# Refining an antibody Fv against a Streptomyces DUF5133 protein

The target, a DUF5133 domain-containing protein from Streptomyces: MLHPAEKTLRLLLARYADARAQHETAPTPATREAVEDLAYTLCVTTDTRSLTEALSAADRMLERHVTQRKHGTRRGRAHGATAAV

The starting Fv: VH: EVQLLESGGGLVQPGGSLRLSCAASGFTFSKYTMSWVRQAPGKGLEWVSSIGYNGGSTYYADSVKGRFTISRDNSKNTLYLQMNSLRAEDTAVYYCARIYIDLLYHTHYMDVWGQGTTVTVSS VL: QAVLTQPASLSASPGASASLTCTLRSGISVGRYYIYWYQQKPGSPPQYLLRYKSDSDKQQGSGVPSRFSGSKDASANAGILLISGLQSEDEADYYCMIRRGADAVFGGGTKLTVL

Predicted structure:
Amino acid sequence: MLHPAEKTLRLLLARYADARAQHETAPTPATREAVEDLAYTLCVTTDTRSLTEALSAADRMLERHVTQRKHGTRRGRAHGATAAV
Amino acid sequence: EVQLLESGGGLVQPGGSLRLSCAASGFTFSKYTMSWVRQAPGKGLEWVSSIGYNGGSTYYADSVKGRFTISRDNSKNTLYLQMNSLRAEDTAVYYCARIYIDLLYHTHYMDVWGQGTTVTVSS
Amino acid sequence: QAVLTQPASLSASPGASASLTCTLRSGISVGRYYIYWYQQKPGSPPQYLLRYKSDSDKQQGSGVPSRFSGSKDASANAGILLISGLQSEDEADYYCMIRRGADAVFGGGTKLTVL
Repeated sequence: MLHPAEKTLRLLLARYADARAQHETAPTPATREAVEDLAYTLCVTTDTRSLTEALSAADRMLERHVTQRKHGTRRGRAHGATAAV
Repeated sequence: EVQLLESGGGLVQPGGSLRLSCAASGFTFSKYTMSWVRQAPGKGLEWVSSIGYNGGSTYYADSVKGRFTISRDNSKNTLYLQMNSLRAEDTAVYYCARIYIDLLYHTHYMDVWGQGTTVTVSS
Repeated sequence: QAVLTQPASLSASPGASASLTCTLRSGISVGRYYIYWYQQKPGSPPQYLLRYKSDSDKQQGSGVPSRFSGSKDASANAGILLISGLQSEDEADYYCMIRRGADAVFGGGTKLTVL
């Protein structure tokens, strides 16, 4: 997925934040795995080697979406670009 | 039709090196995460390595970390596995597989497999 | 302790049903995961069959006959592949898989014999 939809990227980041908060509050093997799975999905979505890089790349992708809305650019069809064939 | 064709397998001594290739056709290669999965003789399936759609992310099973390197050339629609410091336990059929990903449902699985190439590591 | 455990072999008669189990290690709840199933016939690569998380969240692979279905047994902490109306061509090895982060974790496989 080269350029995920803004909605998909925001949802994924929200899920990651929620999973991390749950794990920090009540750590279990299940909450750790949830955080690790979402970190992996972020890395795959952004094609990066680490969560730190993935979060930085996600921020840049969101900035591009915001800039495109301000300049009246056409809505891209980013949702599912690498997910389906 | 979607096709994956592995090559580069053979007989090699322990400590040797081998480079596997996987030629992809029938789909837009640069949009897919790809993987290698191996199967030792008479044994089950073992995931080896995966690589993101443009090579930015790479992942390895613990059993091969530091010895194997996955790469891709999107201009040639080709996936590679460089295998160094080979051991007898690396003897297997190596399959190239395409990964289907659905981010909304958090699903990742191998939806298309090649025919495999055989690697034998023996004195 | 293996993450996924499958019986090594199972036999069933043509026309009958076979129930193939994939048991998750204690501490890993089956309810949390998609269970992916693959079929491998001798001399051939594996082929994706289906995935199952719940009755409302499942997917049949392209071209896979409806007599293949997934389910779970929560009390046994296991995923289940049900094959009804067994045919001779269903004789194969069957693997379950779950995804844990970057890792695709496979079971050891079940050899299904159709007598």

The site is largely helical. Heavy-chain CDR-H3 lies across target T8, R15, T41 and T45, the light chain faces the target's acidic E33 and D37, and both chains meet at target Y40. CDR-H2 holds an adjoining target loop carrying D47 and R49.

All structures and binding effects described here are predicted by computation, and none is measured. Numbering runs sequentially along each chain. Each step is made on, and compared with, the best design so far, called the working design.

## Beside the target's C-terminal tail

Heavy-chain Y100H leaves computed binding about level, so the tyrosine stays. This CDR-H3 ring rests against target A84, whereas histidine finds no lasting partner. The contact with the tail appears to be worth little.

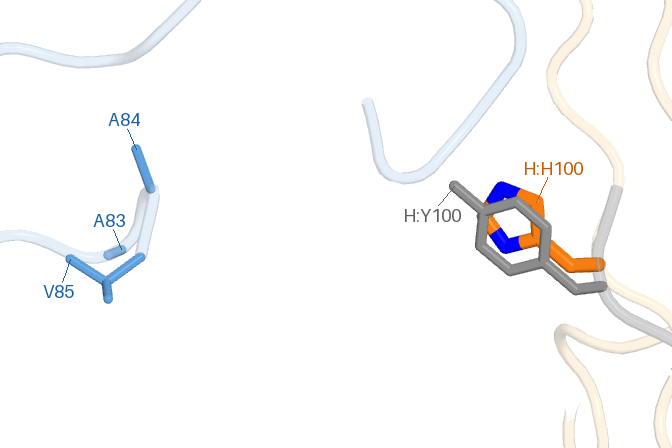
Heavy-chain Y100H near target A83, A84 and V85, with the old side chain gray, the new one orange and target residues blue. Each close-up shows one of several predicted models, with close polar atoms joined by dashes; the text counts only contacts that most of the models share.

Heavy-chain Y32T, in CDR-H1, scores about the same as the working design and is not kept. The smaller threonine gives up the tyrosine's contact with target V85. Chain ends are often mobile, which may explain why neither ring gains much from the tail.

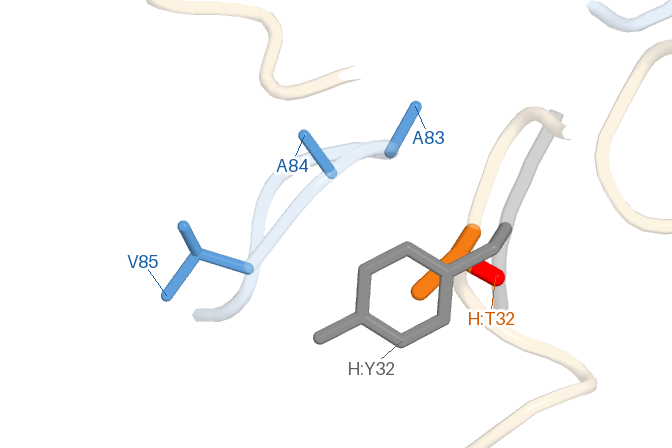
Heavy-chain Y32T beside target A83, A84 and V85.

## CDR-H2 at the target loop, CDR-L3 on the helix

With heavy-chain T58I, computed binding goes up, and the replacement enters the working design. Threonine in this CDR-H2 position hydrogen-bonds to target R49, while isoleucine only grazes it. Later models settle the isoleucine against R49, so nonpolar contact with the arginine's aliphatic stem may help, but the immediate contacts do not explain the gain.

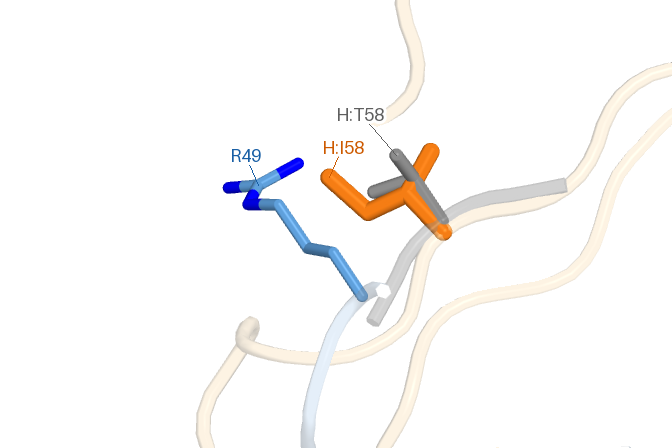
Heavy-chain T58I next to target R49.

Heavy-chain Y53I + light-chain A102F is disfavored by the calculation and set aside. Heavy-chain Y53 lies against target L2 and D47 and hydrogen-bonds to the backbone of target T45; isoleucine keeps only the L2 contact. The backbone bond from heavy-chain G55 to target D47 also goes, although new contacts form with target T48. In CDR-L3, phenylalanine retains the contact with target Y40 and reaches C43. A looser hold on D47 is a plausible cause, but either replacement could be responsible.

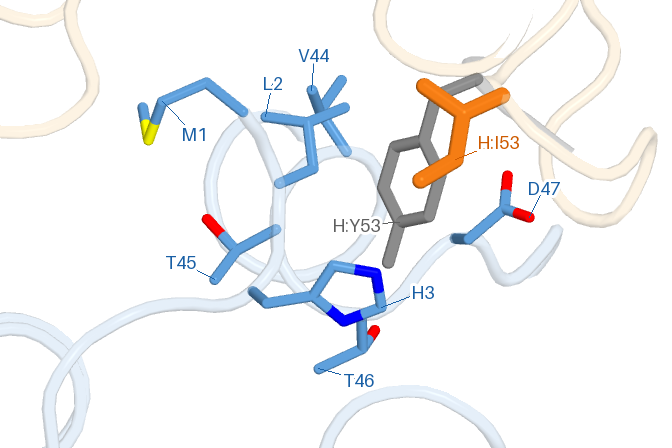
Heavy-chain Y53I among target M1, L2, T45 and D47.

Light-chain G101A scores above the working design and is carried forward. The backbone of this CDR-L3 residue still hydrogen-bonds to target D37, and the new methyl group meets target E36. It seems to fill a small space against the helix without disturbing that bond.

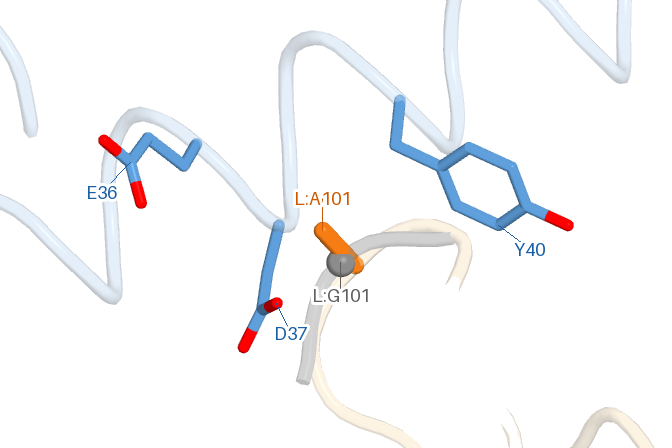
Light-chain G101A facing target E36, D37 and Y40.

Heavy-chain G52K sends computed binding sharply down, and glycine is retained. This CDR-H2 glycine sits just within reach of target D47. Lysine might seem a natural partner for the acid, but the variant cannot be placed reliably on the target. Lack of room for a side chain is one possible reason.

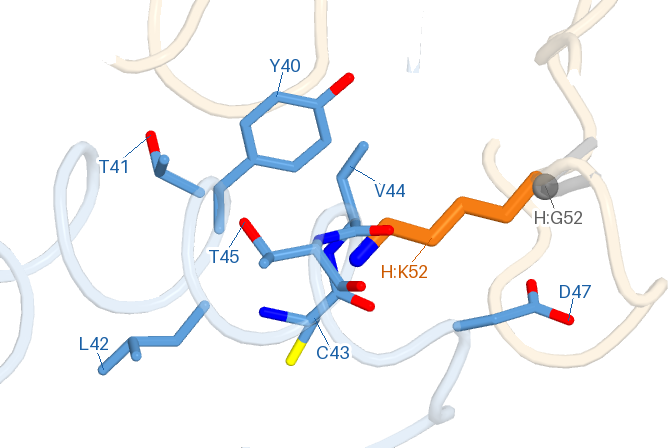
Heavy-chain G52K, superimposed on the earlier design's complex, near target Y40, V44 and D47.

Heavy-chain Y53L + G56D is expected to be a weaker binder and is dropped. Leucine trades the ring's packing against target M1 and D47 for a backbone bond to D47. Aspartate forms a salt bridge with target R49 but also brings its negative charge close to D47. Heavy-chain G55 and S57 lose hydrogen bonds to D47, while CDR-H3 gains contacts with target R15, D37 and T41. This step alone cannot apportion the loss.

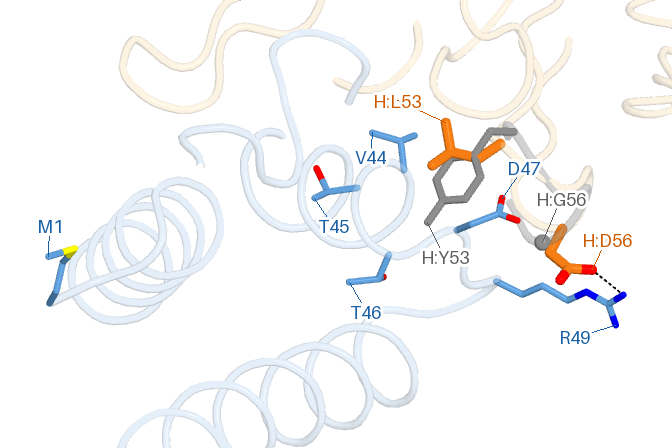
Heavy-chain Y53L + G56D around target M1, T45, D47 and R49.

Heavy-chain G52Y scores far below the working design, which stays unchanged. Where glycine just brushes target D47, tyrosine, like lysine, leaves no trustworthy model of the complex. Since a charged chain and an aromatic ring both fare badly, the likely problem is bulk, or a backbone shape that needs glycine.

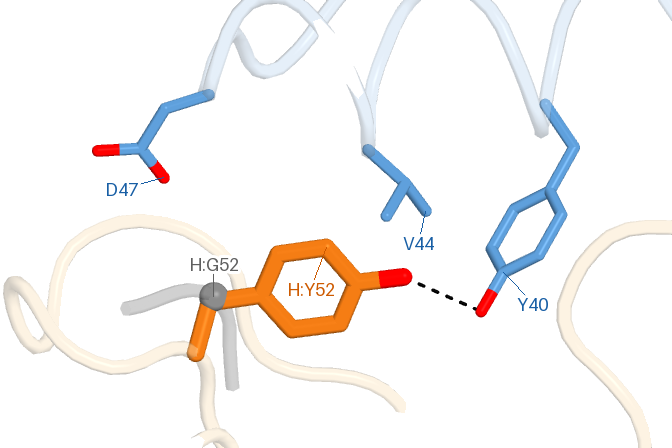
Heavy-chain G52Y with target Y40, V44 and D47.

Light-chain A101L takes computed binding down, so alanine remains. Leucine still touches target E36, but the backbone bond to target D37 disappears. Target E33 also loses its hydrogen bond from light-chain Y33 and its salt bridge with light-chain R100. Apparently a methyl group fits here, while a larger side chain pushes the light-chain loops off the acidic patch.

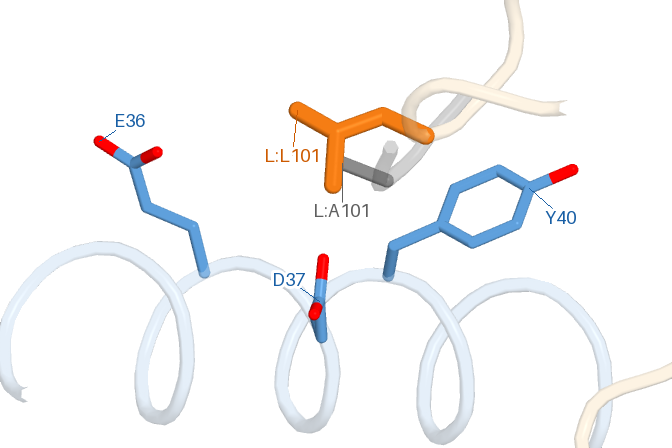
Light-chain A101L opposite target E36, D37 and Y40.

## CDR-H3 and the surrounding loops

Heavy-chain Y53N + I101E is strongly disfavored by the calculation and is discarded. Asparagine only skims target L2 and D47, where tyrosine lies firmly against M1 and D47, and heavy-chain G55 and S57 again lose bonds to D47. In CDR-H3, glutamate replaces an isoleucine at the edge of target V44, putting a charge near V44 and Y40 with no salt bridge to compensate. Both changes could plausibly contribute.

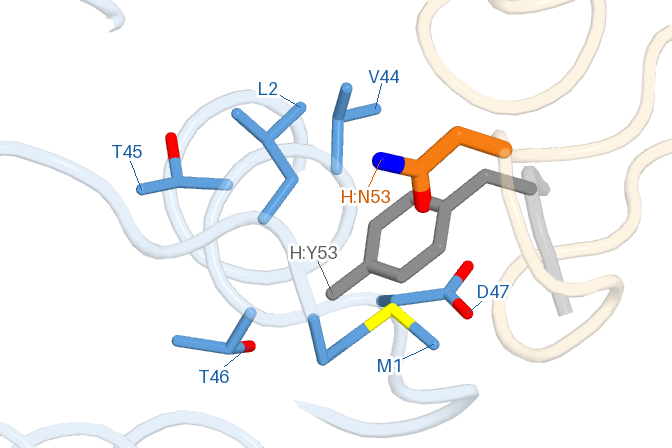
Heavy-chain Y53N near target M1, L2, V44 and D47.

Heavy-chain Y105S makes no appreciable difference to computed binding and is not adopted. Neither residue keeps a steady contact with the target, so even within CDR-H3 a large ring can be dispensable.

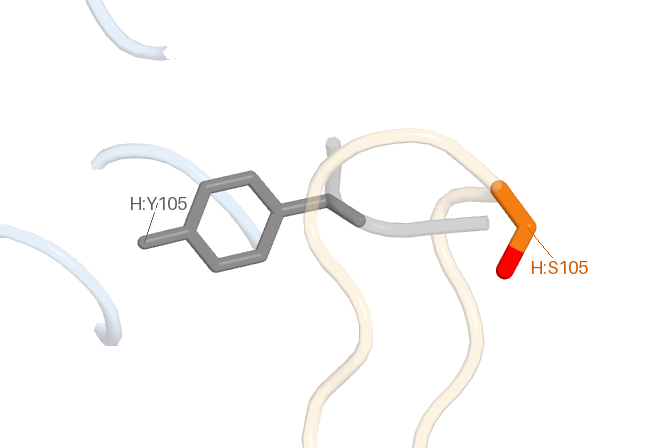
Heavy-chain Y105S, with the old binder superimposed on the new complex and no target residue close enough to draw.

Heavy-chain G56D, now on its own, scores below the working design, and glycine stays. The glycine backbone in CDR-H2 hydrogen-bonds to target D47 and R49. Aspartate keeps the backbone bond to D47 and forms a salt bridge with R49, but it crowds D47 with a like charge, and heavy-chain S57 loses a hydrogen bond there. Those costs seem to outweigh the salt bridge, and may account for some of the earlier loss with heavy-chain Y53L + G56D.

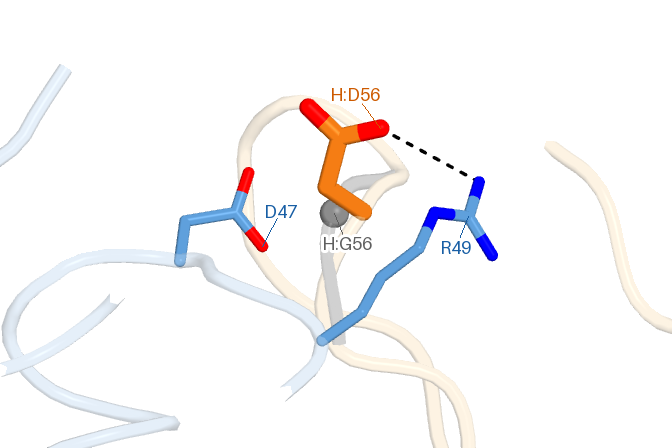
Heavy-chain G56D beside target D47 and R49.

After heavy-chain D102I + L103I, computed binding is essentially unchanged, and neither replacement is kept. Position 102 has no stable target partner in either form. Leucine 103 touches target V85 in the working design; isoleucine adds target L12, T41 and T45, and heavy-chain L104 picks up target L11. A broader contact surface need not mean a better prediction.

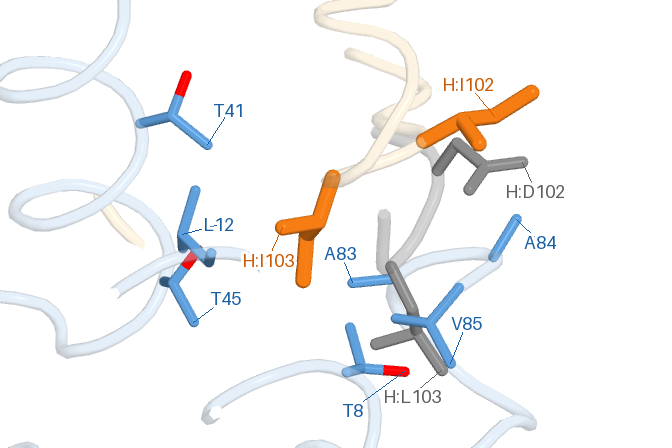
Heavy-chain D102I + L103I with target T8, L12, T41, T45 and V85.

Heavy-chain I99P scores level with the working design, so isoleucine is retained. Neither side chain engages the target from the base of CDR-H3, though heavy-chain L104 again reaches target L11. The loop appears to tolerate proline's restricted backbone without profiting from it.

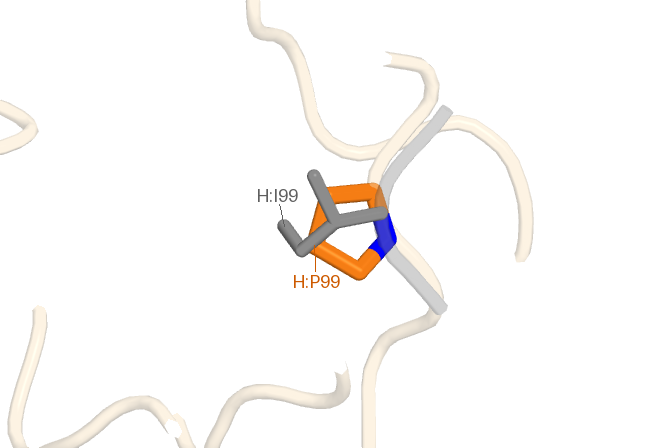
Heavy-chain I99P, with no target residue near enough to show.

Heavy-chain I58D + light-chain A101G is expected to be a much weaker binder and is not carried forward. Aspartate exchanges isoleucine's packing against target R49 for a salt bridge. Glycine keeps the backbone bond to target D37 but loses the contact with E36. That reversal undoes an earlier gain and probably explains part of the drop. The aspartate's own share is unresolved, but its salt bridge does not rescue the pair.

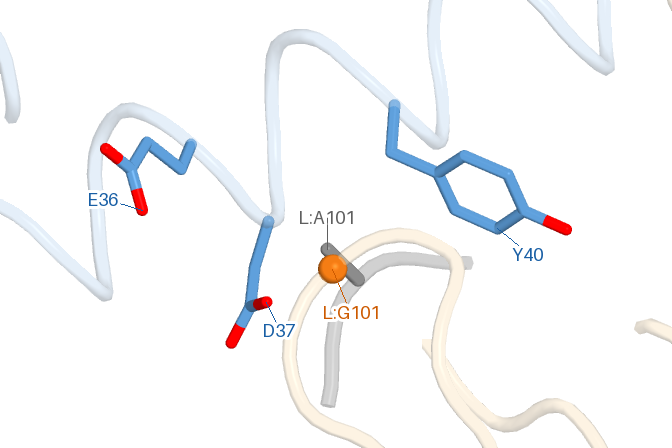
Light-chain A101G alongside target E36, D37 and Y40.

Heavy-chain L103A + light-chain Y34S is favored by the calculation and becomes the working design. Alanine sits against target L12, whereas leucine touches V85 on the tail. Nearby, heavy-chain I101 closes onto target V44 and heavy-chain L104 onto target L11, suggesting that CDR-H3 seats more snugly on the nonpolar helical surface. Light-chain position 34, in CDR-L1, has no consistent target contact before or after, but it could act indirectly, so the credit belongs to the pair.

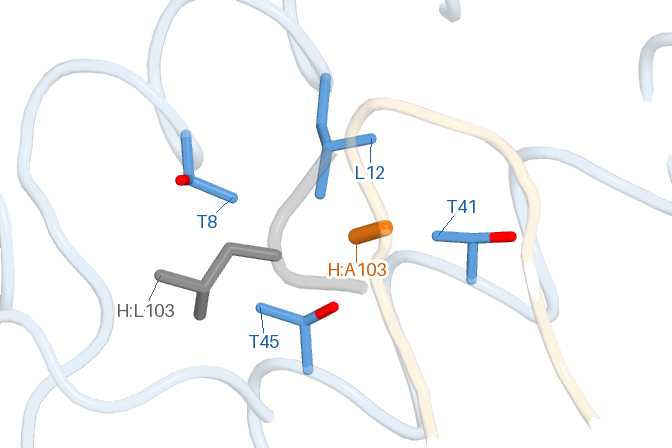
Heavy-chain L103A near target T8, L12, T41 and T45, with the old binder superimposed on the new complex.

## The whole interface

The best design overall carries heavy-chain T58I + L103A and light-chain Y34S + G101A. It scores far above the starting Fv, with moderate confidence in the predicted interface.

Its sequence: VH: EVQLLESGGGLVQPGGSLRLSCAASGFTFSKYTMSWVRQAPGKGLEWVSSIGYNGGSIYYADSVKGRFTISRDNSKNTLYLQMNSLRAEDTAVYYCARIYIDALYHTHYMDVWGQGTTVTVSS VL: QAVLTQPASLSASPGASASLTCTLRSGISVGRYSIYWYQQKPGSPPQYLLRYKSDSDKQQGSGVPSRFSGSKDASANAGILLISGLQSEDEADYYCMIRRAADAVFGGGTKLTVL

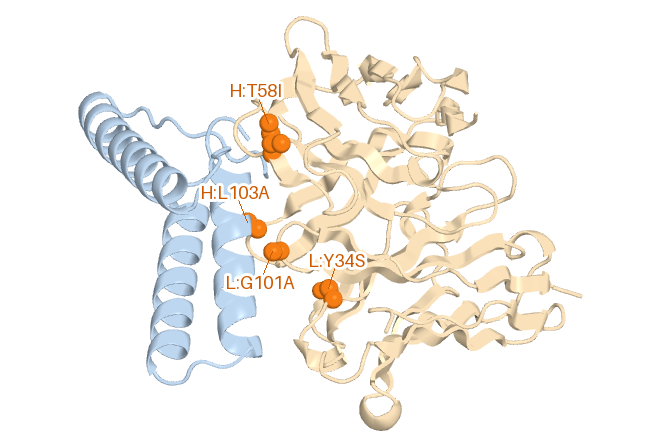
The final complex, with the target pale blue, the binder pale orange and side chains that differ from the start as orange spheres.

At target D47 and R49, the predictions favor a compact, uncharged CDR-H2 that hydrogen-bonds through the backbone of heavy-chain N54 to S57. They prefer glycine at heavy-chain 52 and 56 and isoleucine at 58. Heavy-chain Y53 is worth keeping, since every variant lacking it scores lower, although it is never replaced alone.

On the helices, the favored design brings the nonpolar heavy-chain I101, A103 and L104 to target V44, L12 and L11, respectively, and surrounds target Y40 with heavy-chain Y59 and H108 and light-chain A102. Light-chain 101 does best with alanine, small enough to preserve its backbone bond to target D37 and the hold of light-chain Y33 and R100 on target E33.

The predictions are largely indifferent to contacts with the target's tail. They argue against bulk at heavy-chain 52 or light-chain 101, and against an acid beside target D47, even one that offers a salt bridge to R49.